# Reading a minibinder interface on a Zhongshania DUF1330 protein

The surface this binder covers combines an exposed helical face with neighboring strand residues on a DUF1330 domain-containing protein from Zhongshania. The binder is a helical miniprotein of 94 residues. All structures and outcomes here are computed predictions, with no experimental check.

Target sequence: MPFTSKEIDALISELGLHDSGNLSPTASQIRSLLAEDLGGPLQFVNFLAFHDVAQYKNSDDSTMVSGEEAYNRYGAVAIQHVTEGGGTLFALNTVEQTLIGADDEWQQIIIVQYPNVDVFINMLRSPSYHAALHHRNAGLKATKLIVTRPLLV

Starting binder: SEEAEALAVGSLFLSVMGAMAKKGITTPREYVDAFMSGDPDGQAEAMIDYLRWLLEEVEDNDDLRETVRDALRRLLEIVEDDDHREAVRDLLRR

Predicted starting complex, target first:
Amino acid sequence: MPFTSKEIDALISELGLHDSGNLSPTASQIRSLLAEDLGGPLQFVNFLAFHDVAQYKNSDDSTMVSGEEAYNRYGAVAIQHVTEGGGTLFALNTVEQTLIGADDEWQQIIIVQYPNVDVFINMLRSPSYHAALHHRNAGLKATKLIVTRPLLV
Amino acid sequence: SEEAEALAVGSLFLSVMGAMAKKGITTPREYVDAFMSGDPDGQAEAMIDYLRWLLEEVEDNDDLRETVRDALRRLLEIVEDDDHREAVRDLLRR
Repeated sequence: MPFTSKEIDALISELGLHDSGNLSPTASQIRSLLAEDLGGPLQFVNFLAFHDVAQYKNSDDSTMVSGEEAYNRYGAVAIQHVTEGGGTLFALNTVEQTLIGADDEWQQIIIVQYPNVDVFINMLRSPSYHAALHHRNAGLKATKLIVTRPLLV
Repeated sequence: SEEAEALAVGSLFLSVMGAMAKKGITTPREYVDAFMSGDPDGQAEAMIDYLRWLLEEVEDNDDLRETVRDALRRLLEIVEDDDHREAVRDLLRR
């Protein structure tokens, strides 16, 4: 059930995680996530801001797409893993405005419900997920991913 | 390949949902559930069903109708099955 320190270290190395990051979890964040058995279900709340034009490292101008379209290429892969693992796409919302607080530039909020953290981790480890990461990184200007447990069922 | 087709259909499905949401059109959960539960053939069918529903929803809006027709044209480039292709062509003729 819980991950051992050795398993967590191996996972961090396998995923190439660091303690400084932008669009991926840090090594410290993954260690913290896996330190205890959180049980389930868990709701992963994604806050997304997209580039206007996707920032692929080797794309040319004739194949340019929006950041959102690039992200959706990754999203198609993520959805397959969520479905196979018994998760659900709990919410997919476009942001209308910030009503209270700093005026962040979030454009979309996606809530994925996972039955447990293992489903999420297995997705991160899959070859198809790794092959799709460049679409996600090209699409996202900024992101926040917050792990929550539902207070209501 | 069948996997490549399914991923392209999935990417298109997400993009259409986002575009419609920005115009105030919420996708009924049943189309999302059908897509999520399907194998690749079922995913293509769910996408076709969704675009059919959208054509009716946007019947009186020329700009949105053209957006849905563009999605149908893209879907025709993606799907390889003859029955799916004919279903998409039928929708384009409306």

On the target, the helical part of the site runs from E68 to T83, and the strand residues lie between T88 and T94. Replacements are always in the binder, and each candidate is compared with the template, meaning the best design so far.

## Candidate 1: L14M and K22R

Both sit in binder helix 1, where L14 rests against target N72, G75 and I79, and K22 forms a salt bridge with target E68. The variant behaves as a compromised binder in the prediction. M14 adds target A76 and R22 keeps the bridge, so the contacts don't explain the drop.

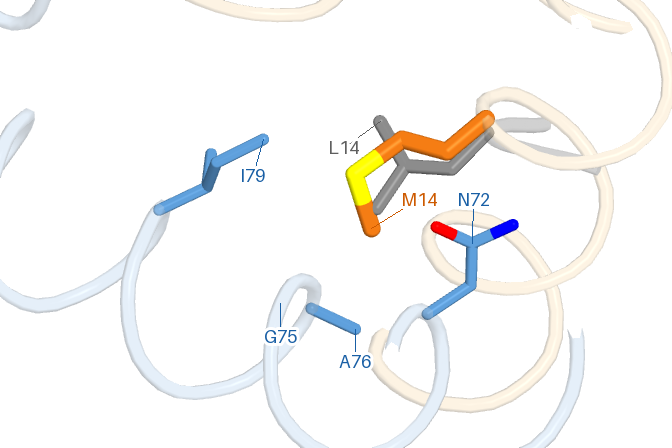
L14M beside target N72, G75, A76 and I79, with the old side chain gray, the new one orange and target residues blue. The close-ups each come from a single predicted structure, whose polar contacts are dashed; a bond that most other predictions lack is treated as absent in the text.

## Candidate 2: M17Q and R29K

M17 in helix 1 packs against target L92, while R29 in helix 2 hydrogen-bonds to the backbone of target L89 and F90. Modelling places this pair far below the template. Q17 only grazes L92 and K29 finds no stable partner, though binder M36 gains target L89. Glutamine is probably too polar for a leucine neighbor, and lysine lacks arginine's broad fan of hydrogen-bond donors.

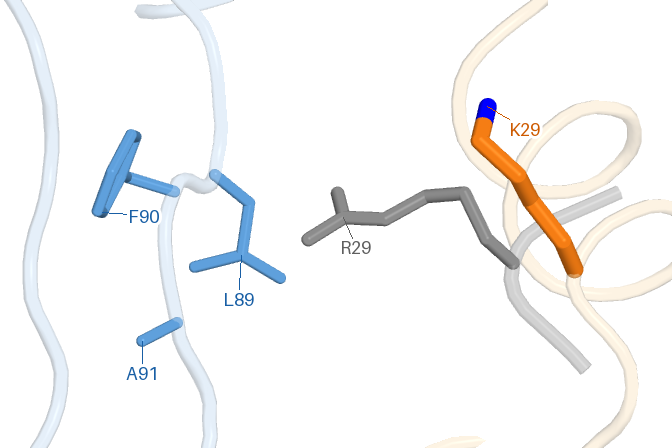
R29K with target L89, F90 and A91.

## Candidate 3: L7Q and A21R

In helix 1, L7 covers target A76 and V77, and A21 sits against target T94. I'd call this a predicted loser for binding. Q7 holds only V77, while R21 still meets T94. A polar amide may cover that small hydrophobic patch poorly, but arginine could contribute too.

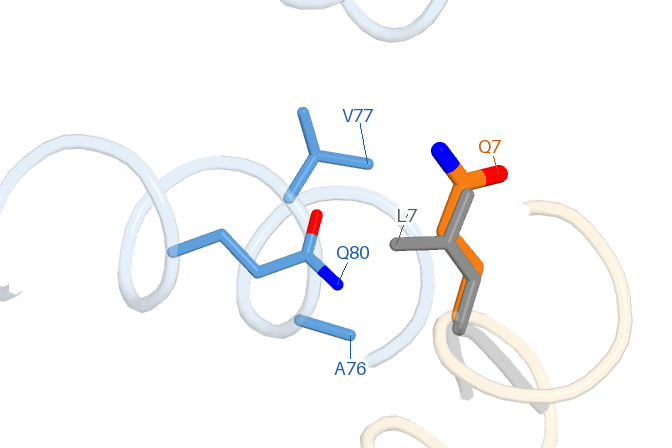
L7Q with target A76, V77 and Q80.

## Candidate 4: S11P and V32I

S11 in helix 1 brushes target E69, N72, R73 and A76, and V32 in helix 2 brushes target L89. These replacements likely make a looser binder. P11 packs against N72, R73 and A76, while I32 stays marginal. Binder L14 gains A76 and M36 gains L89, but L7 loses both A76 and V77. Proline lacks the backbone NH a helix needs, so it may distort this stretch.

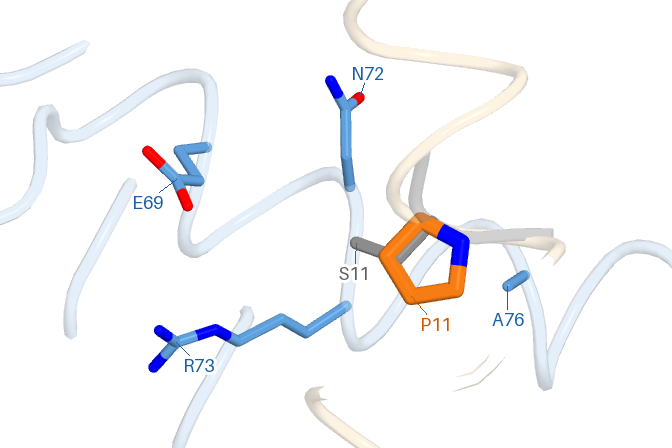
S11P with target E69, N72, R73 and A76.

## Candidate 5: A21F and K22Y

These adjacent helix 1 positions contact target T94 and E68, respectively. With both made aromatic, predicted binding weakens sharply. The model cannot place the binder reliably, so I can only infer that the added bulk or lost positive charge hurts.

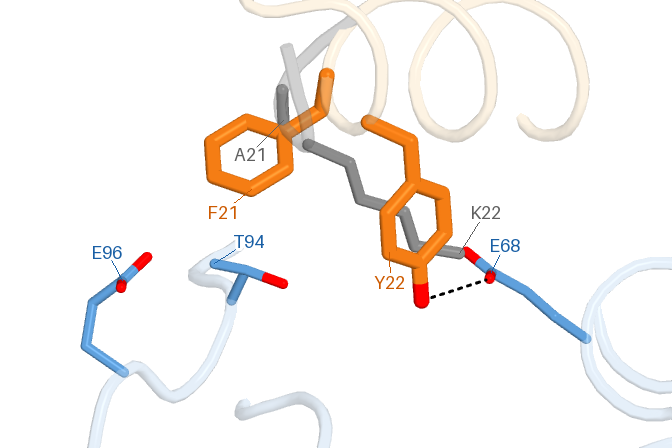
A21F and K22Y with target E68, T94 and E96.

## Candidate 6: A21Q and Q43Y

A21 lies against target T94, and Q43 in helix 3 just reaches target Q80. The modelled variant is a severely compromised binder. Q21 slips to the fringe of T94, Y43 remains peripheral, and binder R29 loses its bonds to the L89 and F90 backbone. That indirect loss suggests a shift along the target strand.

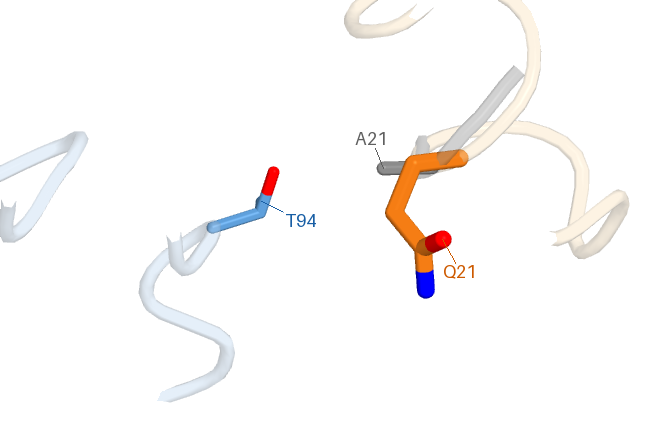
A21Q with target T94.

## Candidate 7: M17Q and A21P

M17 and A21, a helical turn apart, meet target L92 and T94. The calculation puts this candidate far below the template. No dependable binding arrangement emerges. Losing a hydrophobic contact while putting proline into helix 1 could plausibly unsettle the packing against the strand residues.

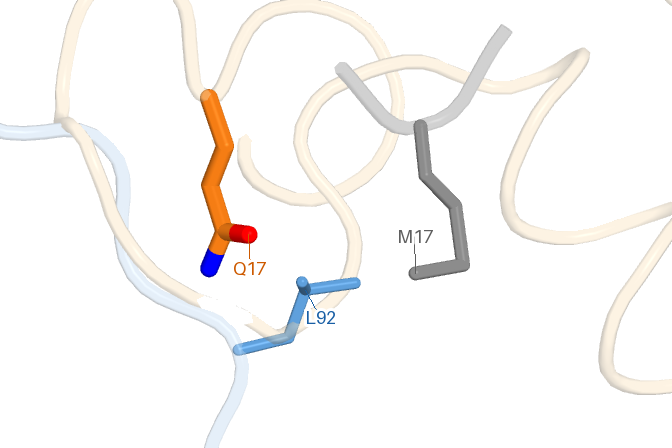
M17Q laid onto the earlier design's pose, with target L92.

## Candidate 8: L7F and R74F

L7 contacts target A76 and V77, and binder R74 in helix 4 pairs with target E69. I'd call this a heavy loser for predicted binding. F7 retains only V77 and F74 has no lasting contact, although binder Q43 gains a hydrogen bond to target Q80. The ring may fit leucine's spot badly, but I can't separate that from the change at 74.

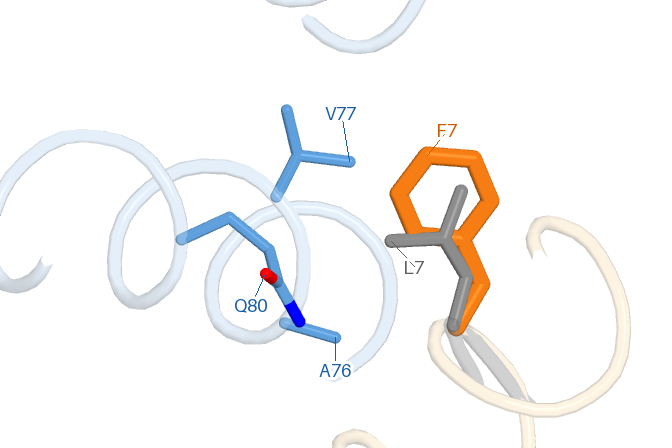
L7F with target A76, V77 and Q80.

## Candidate 9: A6E and G18R

Both helix 1 residues make only slight contact, A6 with target Q80 and G18 with target E68. The pair is expected to give a much looser binder. Its placement is too uncertain to read contacts from. Arginine near glutamate sounds attractive, but glycine may be what lets the helix lie close to the target.

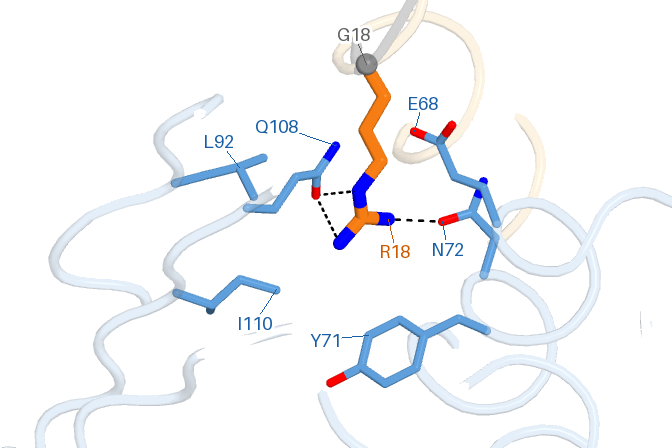
G18R with target E68, Y71, N72, L92, Q108 and I110.

## Candidate 10: L7N and A21Y

L7 rests on target A76 and V77, and A21 on target T94. Here computed binding weakens greatly. N7 merely skims A76, V77 and Q80, while Y21 keeps T94. Binder F35 gains target I79, M36 gains V82 and T88, and R74 loses E69. The interface appears to rearrange, perhaps because asparagine is too short and polar to stand in for leucine.

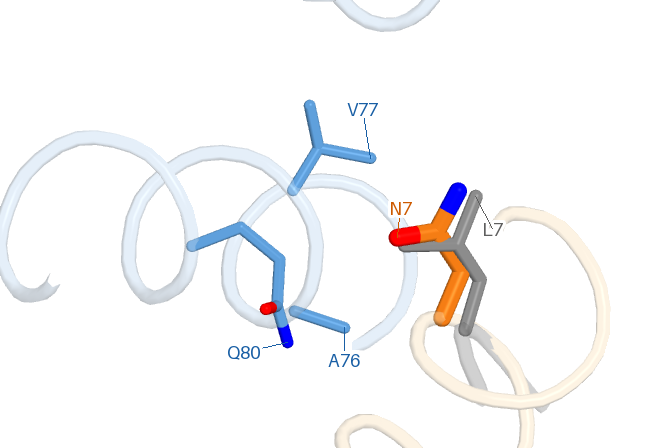
L7N with target A76, V77 and Q80.

## Candidate 11: L14H and R29E

L14 lies over target N72, G75 and I79, and R29 binds the L89 and F90 backbone. This variant is predicted to be badly compromised. The model settles on no convincing complex. Histidine makes a hydrophobic contact more polar, and glutamate cannot donate hydrogen bonds to backbone carbonyls, so either could be responsible.

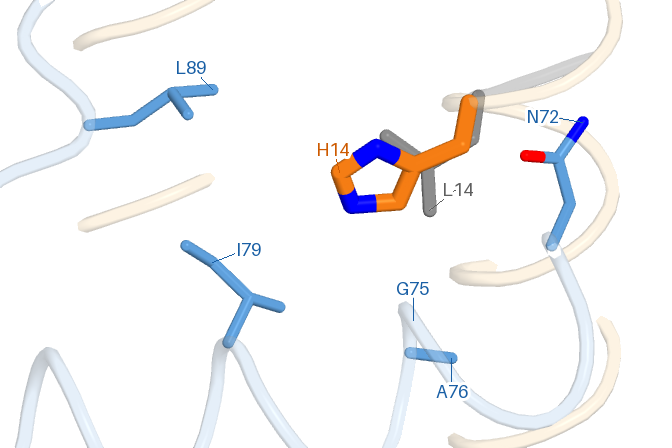
L14H with target N72, G75, A76, I79 and L89.

## Candidate 12: S11W and L14N

S11 lightly touches target E69, N72, R73 and A76, next to L14's contacts with N72, G75 and I79. The prediction ranks this pair far beneath the template. Its docking is unresolved. Tryptophan may crowd the target helix, while asparagine would give up leucine's hydrophobic cover.

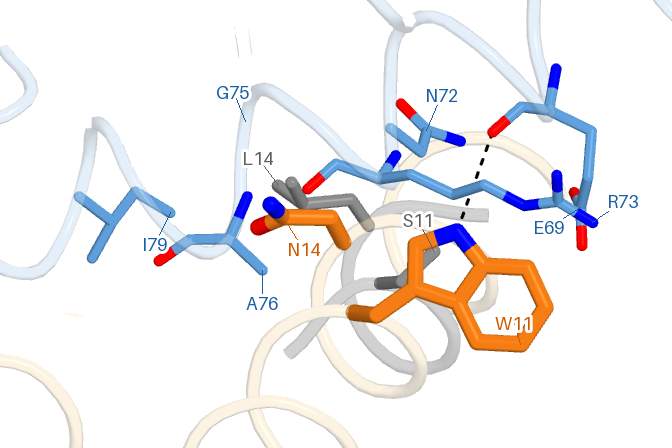
S11W and L14N with target E69, N72, R73, G75, A76 and I79.

## Candidate 13: S11A and M17F

S11 skims the target helix around N72, and M17 packs against target L92. I'd call this a predicted loser by a wide margin. A11 stays in light contact, F17 keeps L92 and binder M36 gains target L89, but binder S15 loses its hydrogen bond to N72. A rigid ring replacing flexible methionine might displace helix 1, though the lost serine hydroxyl could also matter.

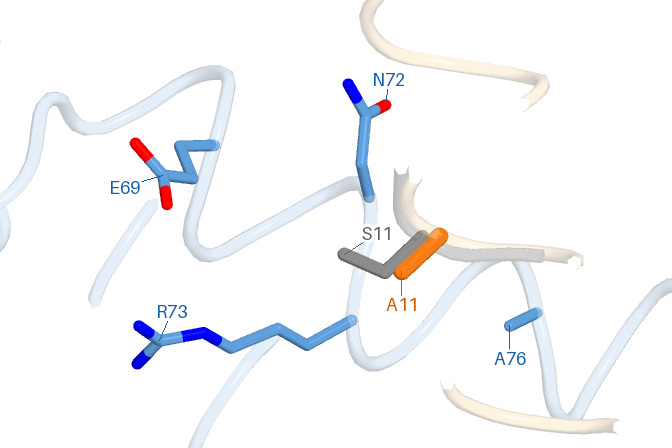
S11A with target E69, N72, R73 and A76.

## Candidate 14: S15T and M36Q

S15 in helix 1 hydrogen-bonds to target N72. M36 in helix 2 packs against target I79 and has a backbone hydrogen bond with T83. This pair likely makes a tighter binder, and it becomes the template. T15 preserves the N72 bond, while Q36 gives up I79 and bonds to T83 and the L89 backbone. An amide plausibly suits the polar groups where the target helix gives way to strand, though threonine may share the credit.

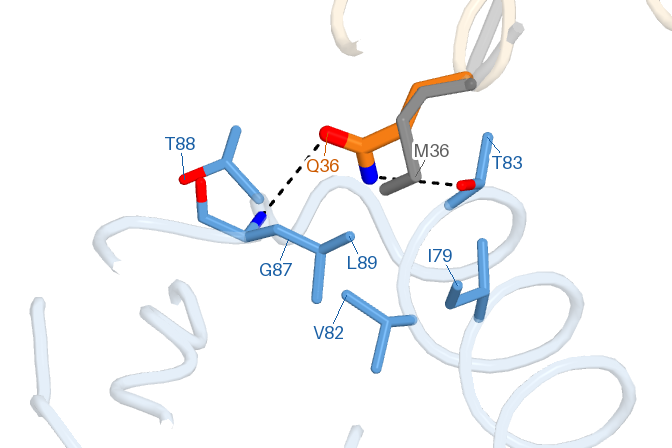
M36Q with target I79, V82, T83, G87, T88 and L89.

## Candidate 15: T15N and Y31F

T15 hydrogen-bonds to target N72, while Y31 in helix 2 has no consistent target contact. With these replacements, predicted binding improves, and both carry forward alongside Q36. N15 keeps the N72 bond, F31 still has no steady partner, and binder R74 loses its bridge to target E69. The contacts don't account for the gain, but they suggest that bridge is dispensable.

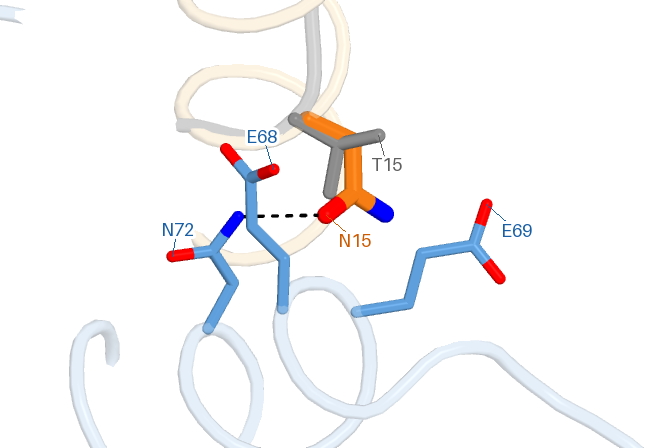
T15N with target E68, E69 and N72.

## Candidate 16: K22R and Q43Y

K22 pairs with target E68, and Q43 sits at the edge of target Q80. The variant models as a weaker binder than the template. R22 keeps the bridge, Y43 remains marginal and binder Q36 gains target T88, leaving no obvious cause. Both replacements have appeared in earlier losing pairs, but neither is tested alone.

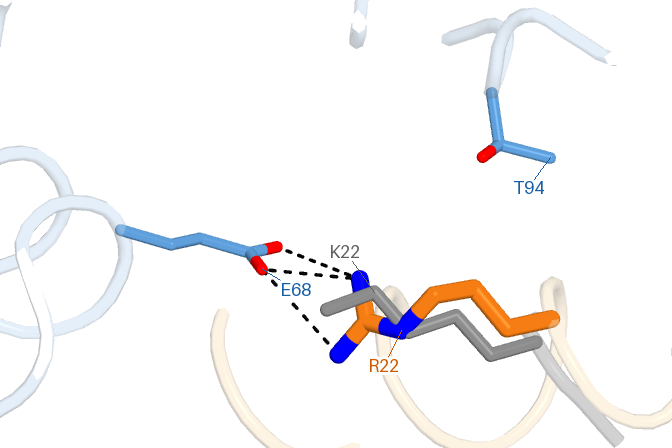
K22R with target E68 and T94.

## Candidate 17: A21I and R29H

A21 contacts target T94, and R29 reaches the L89 and F90 backbone. The computed comparison places this below the template. I21 still meets T94, but H29 makes no persistent contact. Histidine is probably too short to reproduce arginine's bonds.

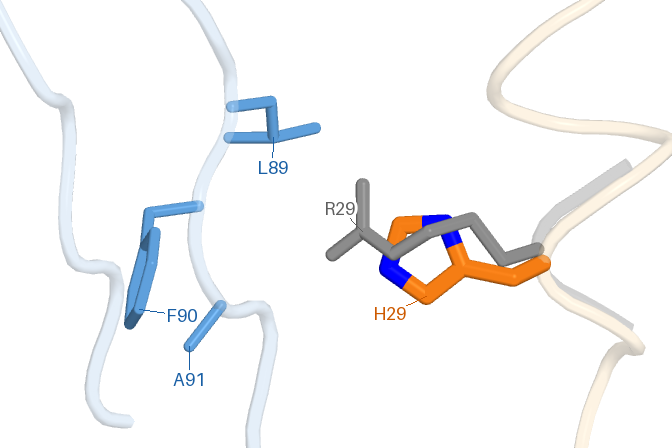
R29H with target L89, F90 and A91.

## Candidate 18: A21S and Q36L

A21 packs against target T94, and Q36 hydrogen-bonds to target T83. I'd call this a major loser for predicted binding. No trustworthy pose results. Leucine has no side-chain hydrogen bonds to offer, but the starting design docks with nonpolar methionine there, so branching or the serine at 21 may also matter.

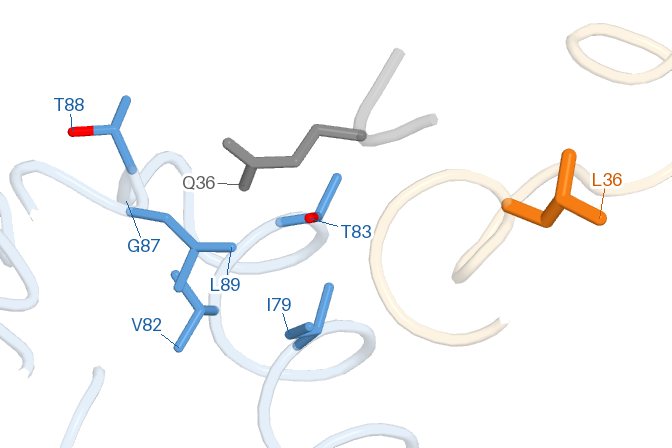
Q36L laid onto the earlier design's pose, with target I79, V82, T83, G87, T88 and L89.

## What the target wants

The best design is candidate 15, which carries S15N, Y31F and M36Q relative to the start. It is predicted to bind better, with a confidently modelled interface.

Final binder: SEEAEALAVGSLFLNVMGAMAKKGITTPREFVDAFQSGDPDGQAEAMIDYLRWLLEEVEDNDDLRETVRDALRRLLEIVEDDDHREAVRDLLRR

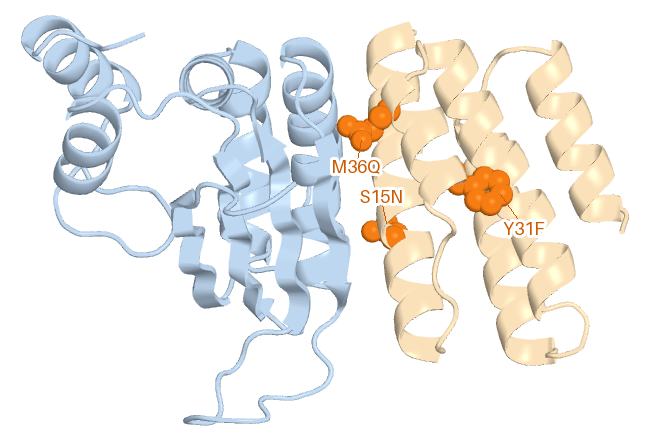
The final complex, with the target pale blue, the binder pale orange and side chains that differ from the start as orange spheres.

Since every candidate changes two residues, preferences at single positions are inferences. The predictions favor aliphatic packing along binder helix 1: leucine at 7 over target A76 and V77, leucine at 14 over N72, G75 and I79, methionine at 17 against L92, and alanine at 21 against T94.

Around that packing, they favor a small hydrogen-bonding side chain at binder 15 for target N72, with asparagine in the best design, and lysine at 22 for E68. In helix 2, they favor arginine at 29 for the L89 and F90 backbone and glutamine at 36 for T83. The bridge from binder R74 to target E69 appears optional.

The predictions argue against polar or aromatic substitutes at binder 7 and 17, polar ones at 14, bulk at 11 or 18, proline in helix 1, and replacing A21 or R29. Extra contacts alone are a poor guide, since several candidates gain them and still fall in predicted binding.